A tyrosine on a helix, with a leucine, a proline and an aspartate close by, marks the site studied here on the LppX_LprAFG lipoprotein of a Chloroflexota bacterium. The binder is a nanobody. All structures and binding changes come from computational predictions of each variant's interface, not from measurements.

Target sequence: MGVRGFVPRVVAVALITACGSGGSASYEQTHSASQILADADLATISSRSYHVSIDETAESGPASAEVDVENGNVNGKIIESGIRTRIAHVNDQTFVYGSDLAQVLYLINPRLGDVVNSRAHDTWVLVPPEMWKTGFSTALDFRKMSSCLKRLSGVSKKGASTISGQEAVELDDPARSQFYIQIAAPHNYLRVVFRTSHGCATDATARSQMITWSQYGATFHITAPTGYADLKDLGAS

Starting nanobody: QVQLQESGGGLVQAGGSLRLSCAASGSTISNSLVTWYRQAPGKQREWVATMLPRGGTNYASSVEGRFTLSRDNAKNTVYLQMNSLKPEDTAVYYCNLKRGFTSYWGQGTQVTVSS

In silico complex, binder last:
Amino acid sequence: MGVRGFVPRVVAVALITACGSGGSASYEQTHSASQILADADLATISSRSYHVSIDETAESGPASAEVDVENGNVNGKIIESGIRTRIAHVNDQTFVYGSDLAQVLYLINPRLGDVVNSRAHDTWVLVPPEMWKTGFSTALDFRKMSSCLKRLSGVSKKGASTISGQEAVELDDPARSQFYIQIAAPHNYLRVVFRTSHGCATDATARSQMITWSQYGATFHITAPTGYADLKDLGAS
Amino acid sequence: QVQLQESGGGLVQAGGSLRLSCAASGSTISNSLVTWYRQAPGKQREWVATMLPRGGTNYASSVEGRFTLSRDNAKNTVYLQMNSLKPEDTAVYYCNLKRGFTSYWGQGTQVTVSS
């Protein structure tokens, strides 16, 4: 039996270590798209305050909103069909700034519009709760939107990006929509882009919608206006 | 009952001017939102400019500084003065009048800008 070295080779014990020993793996590398959407839904449910910017297009033209939200209170503005409406919703009361309210009223009750313009132009006006309920509160229903997005299938990860100076995971869905979720806990939505009509959009009839959140956890000090007029009193005559 | 008649369209060379008119009947323009839209073949309808009920104006960024809204309440007519026209402005231009929650459309007027 010649020099065939039948020396048993020492089998090196390969330690298979799971990645993650130093927290070096990024959130987007260690979580599926569905896990990331579930995290964002949970963050949406827990969110108490933020600033939001909404831009959309529709057949009737562009619309936008810029609002602060804090504990169910809202302060900000919407612009639709060239009409600005400054609105405050505080403790279940709804206020519209008088000069903006007059522009809306010229379309439906011009006499009342003239009264508001002359007597309440530079003050807040308490309005019927129907003005809040008829779509503005629905347009801010991000809990319904996030619950819808969590159930989507076919969503893919596109890697990390930066939204307003914050690190985000980009997710794409087959309907050419993009979702940007904060890499840092609690994994809030930073931006949602619907490039076409989408059933999860807060306005599903829009041709496109972009929603950008910022200032999570901020204190806005949203309080009811002082020295406001009441629309029902202005209409008495 | 509300009717809109657009007019003033035509063929013009780049750099030229046109004035579009939207004459309304059955409603007054001073109680209405009057909006110009345009649509090129195969494209979505695009917002151009809006005249507010009491005379304020807003413009799309693509036309601001080149297009000007005005109105004549006695003729119940809104005008769109279009200056420094570009081939990209080629479209059918539509007038829309909104009173309350109801929109009314004209049949449109063609604007063609040749290079």

Numbering runs sequentially along each chain and follows no antibody scheme. At the start, the binder's CDR loops meet the target's Y106, L107, I108, P110 and D114, along with G82 and I83. Its framework meets target E59, S60, P62 and R207. Each trial alters the baseline, meaning the best design so far, and every substitution is in the binder.

What does S30Y, in CDR1, do to the starting design?

Result: It is predicted to improve binding and joins the baseline. Neither serine nor tyrosine holds a steady contact with the target here. Framework W47 gains packing against target G61, so the benefit may be indirect.

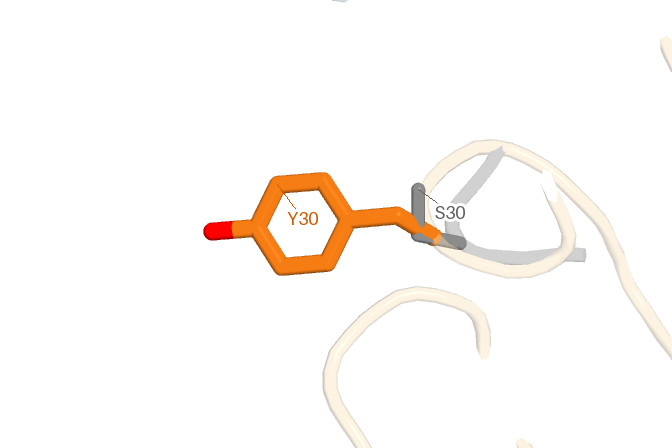
Close-up of S30Y, with the old side chain gray and the new one orange; target residues, blue in close-ups, are too distant to be drawn here. These views use one predicted model apiece and draw its polar contacts as dashes; some don't hold up in repeat predictions, and the text doesn't count them.

How does T28D+G55D+F101T+T102G, spread over all three CDRs, fare?

Result: The set is predicted to be advantageous, and all four substitutions are carried forward. In the baseline, none of these positions has a lasting target contact. Afterwards only D55 grazes target Q103, while binder L52 loses its packing against target I83. These contacts do not explain the gain, and no single substitution can take the credit.

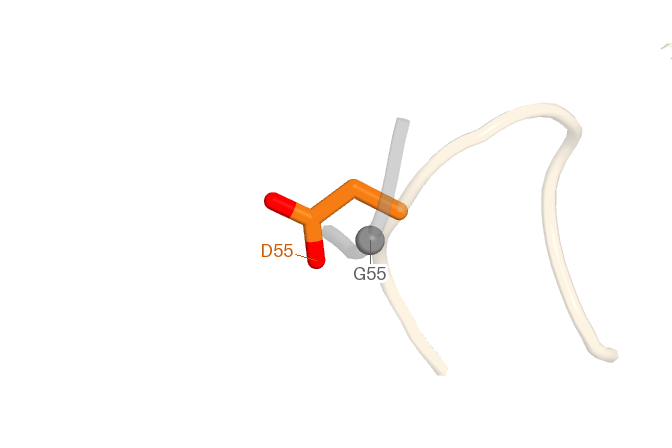
Close-up of G55D, with no target residue near enough to be drawn.

What follows from S32D+L52F+P53K+R99H, also spanning the three CDRs?

Result: This combination is predicted to impair binding severely, so the baseline stays. Beforehand, binder P53 rests against target Y106 and L107 and makes a backbone hydrogen bond to Q103. Binder R99 also lies against L107, while S32 and L52 touch the target only lightly. The variant cannot be placed reliably, which leaves its contacts unknown and the blame unassigned.

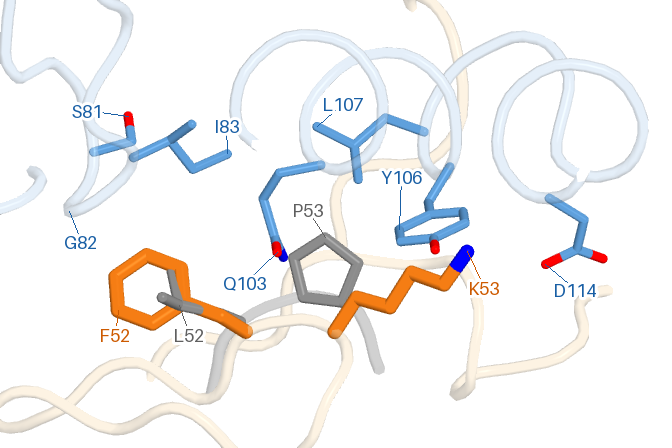
P53K and L52F laid onto the earlier design's pose, near target I83, Q103, Y106 and L107.

What is the effect of N31Y+S32D+L33K+P53E, in CDR1 and CDR2?

Result: It is predicted to be highly damaging and is dropped. In the baseline, binder N31 leans on target P110, binder S32 and L33 brush target L107, and binder P53 sits against target Y106 and L107. No dependable pose emerges for the variant. Three new charges near a largely nonpolar patch are a plausible cause, though none is tested alone.

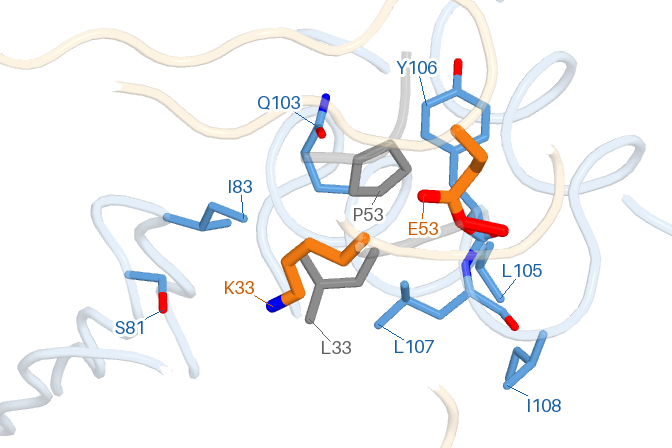
P53E and L33K, with target residues including S81, I83, Y106 and L107.

What happens with L52S alone, in CDR2?

Result: Binding is predicted to weaken, and leucine stays. The leucine lightly touches target G82, I83 and Q103, whereas serine reaches only the last two. A larger nonpolar side chain probably fills this space better.

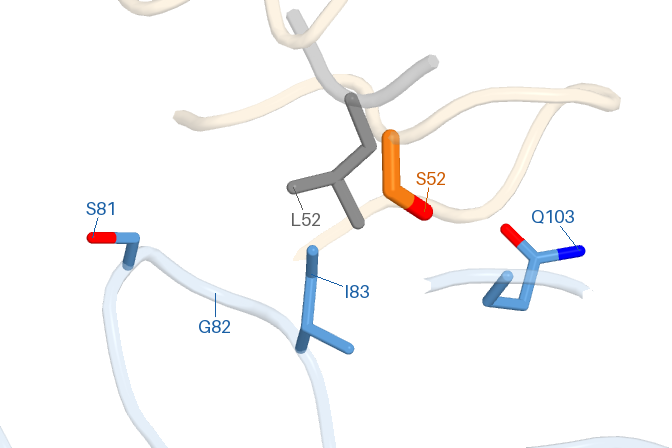
L52S beside target S81, G82, I83 and Q103.

How does the design respond to P53F, in CDR2?

Result: The substitution is predicted to be tolerated, with no clear gain, so it is not adopted. Phenylalanine keeps the backbone hydrogen bond to target Q103 and the packing against Y106 and L107, and adds packing against Q103. The pose shifts: the framework gains contacts with target S81, P62 and G82, but binder N31 leaves target P110 and binder W47 leaves P62. Gains and losses may cancel.

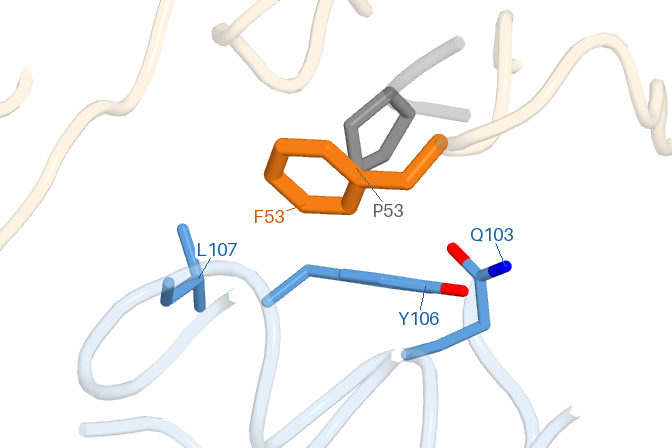
P53F with target Q103, Y106 and L107, the old binder laid onto the new pose.

What comes of L33T+R54K+D55S+R99Y, across the three CDRs?

Result: Together they are predicted to weaken binding greatly, and none is kept. Baseline R54 lies against target Y106 and forms a salt bridge with D114. Binder R99 rests on target L107, while L33 and D55 make only slight contacts. Lysine preserves the charge at position 54, but without a trustworthy pose there is no telling whether the bridge survives.

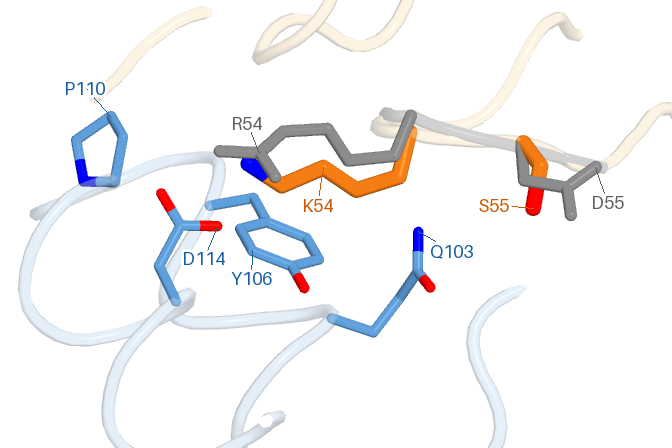
R54K and D55S laid onto the earlier design's pose, with target Q103, Y106, P110 and D114.

What does D55L, in CDR2, do on its own?

Result: It is predicted to impair binding sharply, so aspartate remains. Both residues merely graze target Q103, and binder L52 even regains packing against target I83, so the contacts do not account for the loss. This position may be exposed to water and ill suited to a nonpolar side chain.

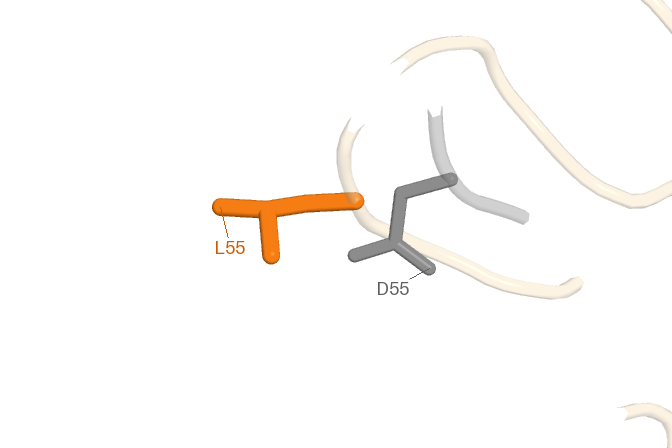
Close-up of D55L, with no target residue within drawing range.

How does P53Y, in CDR2, compare with the baseline?

Result: Tyrosine is predicted to be very damaging and is rejected. It retains the backbone hydrogen bond to target Q103 and the packing against Y106, but loses L107. As the pose shifts, binder W47 gains target G82 and binder N31 loses target P110. Since phenylalanine is tolerated, the added hydroxyl seems hard to accommodate.

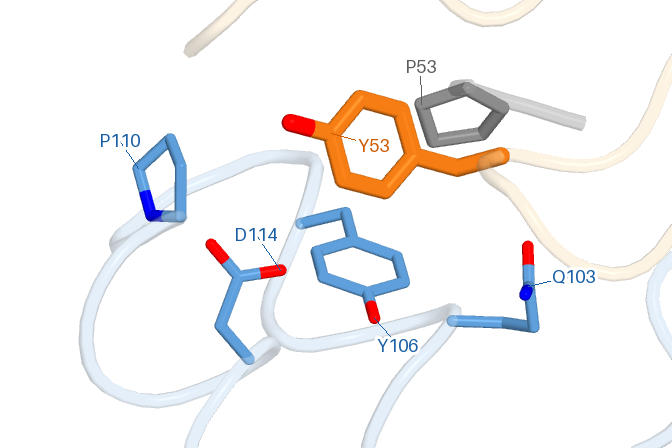
P53Y with target Q103, Y106, P110 and D114, the old binder laid onto the new pose.

What is the outcome of S32L+L52F+R54L+N58S, in CDR1 and CDR2?

Result: Binding is predicted to weaken drastically, leaving the baseline unchanged. Binder S32, L52 and N58 have only glancing contacts beforehand, whereas R54 engages target Y106 and D114. The variant finds no reliable placement. Leucine cannot form arginine's salt bridge, but any of the four changes could contribute.

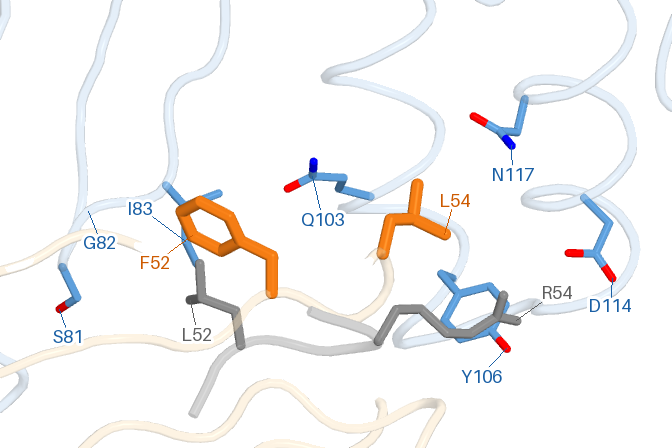
L52F and R54L, with target residues including G82, I83, Y106 and D114.

What happens with P53T, in CDR2?

Result: This substitution is predicted to impair binding heavily, and proline stays. Threonine keeps the contacts with target Q103, Y106 and L107, and the binder adds others with target G61, S81 and G82, so the contacts offer no explanation. Taken with the phenylalanine and tyrosine trials, this suggests that a hydroxyl suits the position less well than a wholly nonpolar ring.

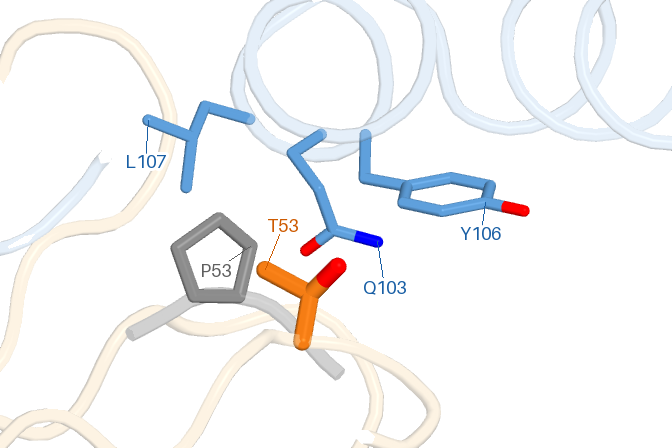
P53T beside target Q103, Y106 and L107.

How does I29V, in CDR1, fare?

Result: Valine is predicted to strengthen binding and enters the baseline. Neither residue has a persistent target contact. Removing one methyl group might help the loop settle, but the contacts do not show why it helps.

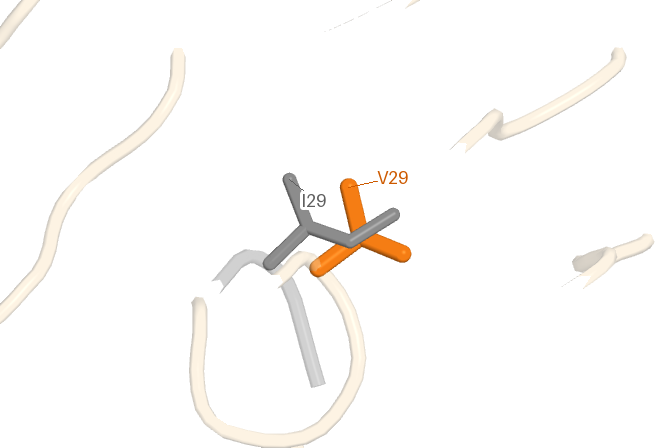
Close-up of I29V, with no target residue close enough to appear.

What is the effect of R54G, in CDR2?

Result: It is predicted to be severely damaging, so arginine is retained. Glycine has no side chain to lie against target Y106 or pair with D114, and no credible pose remains. This single change points to the importance of those interactions, although added loop flexibility may also matter.

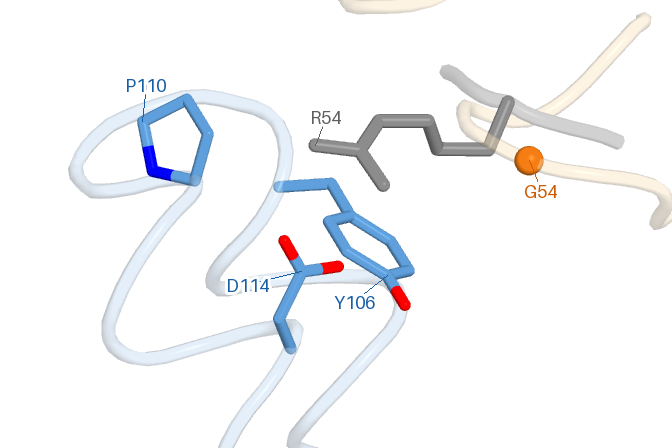
R54G beside target Y106, P110 and D114.

What does R99K, in CDR3, do?

Result: The exchange is predicted to leave binding about the same, and the baseline keeps arginine. Packing against target L107 gives way to light touches on Y106 and L107. Either long, positively charged side chain appears to serve.

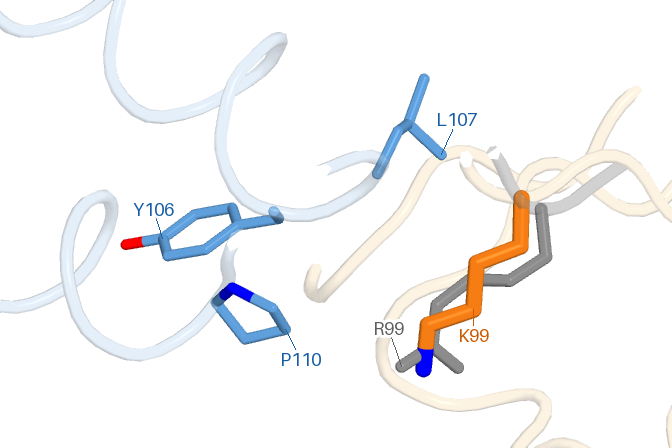
R99K beside target Y106, L107 and P110.

How does the design respond to S32I, in CDR1?

Result: Isoleucine is predicted to weaken binding greatly and is not kept. Like serine, it only skims target L107. Elsewhere the binder gains hydrogen bonds to target S81 and packing against G82, but its N31, Y37 and Q44 lose their packing against target P110, S60 and R207, respectively. The bulkier side chain may disturb how the wider interface sits.

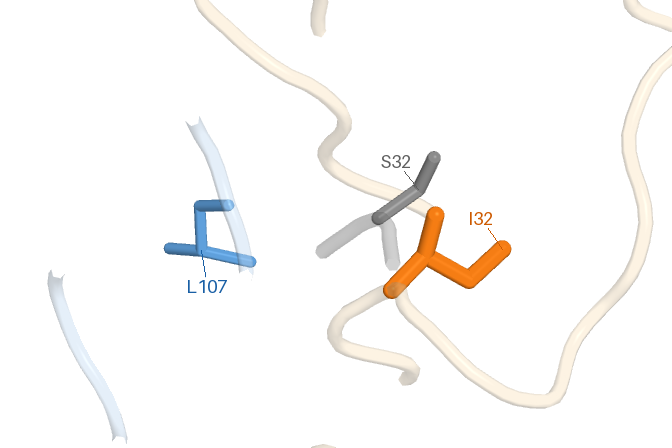
S32I beside target L107.

The best design overall carries T28D+I29V+S30Y+G55D+F101T+T102G. It is predicted to bind far better than the start, with moderate confidence in the modelled interface.

Final sequence: QVQLQESGGGLVQAGGSLRLSCAASGSDVYNSLVTWYRQAPGKQREWVATMLPRDGTNYASSVEGRFTLSRDNAKNTVYLQMNSLKPEDTAVYYCNLKRGTGSYWGQGTQVTVSS

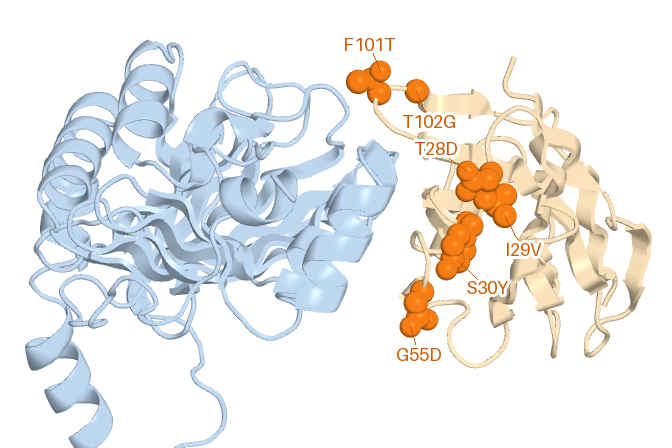
The whole final complex, with the target pale blue, the binder pale orange and the side chains that differ from the start as orange spheres.

The predictions favor a binder that preserves its CDR2 hold on the target helix. That means arginine at 54 for target Y106 and D114, a nonpolar ring at 53 (proline or phenylalanine) for Y106 and L107, and leucine over serine at 52, near target G82 and Q103. Around this core, binder N31 meets target P110, while L33, arginine or lysine at 99, and the G100 backbone meet target L107. Binder N58 hydrogen bonds to the backbone of target G82. Framework R45 pairs with target E59, and framework Y37, W47 and Q44 cover target S60 to P62 and R207.

The predicted gains come from positions with little or no direct contact: valine at 29, tyrosine at 30 and, as a group, T28D+G55D+F101T+T102G. The predictions argue against tyrosine or threonine at 53, glycine at 54, isoleucine at 32, leucine at 55, and combined substitutions that replace P53 or R54.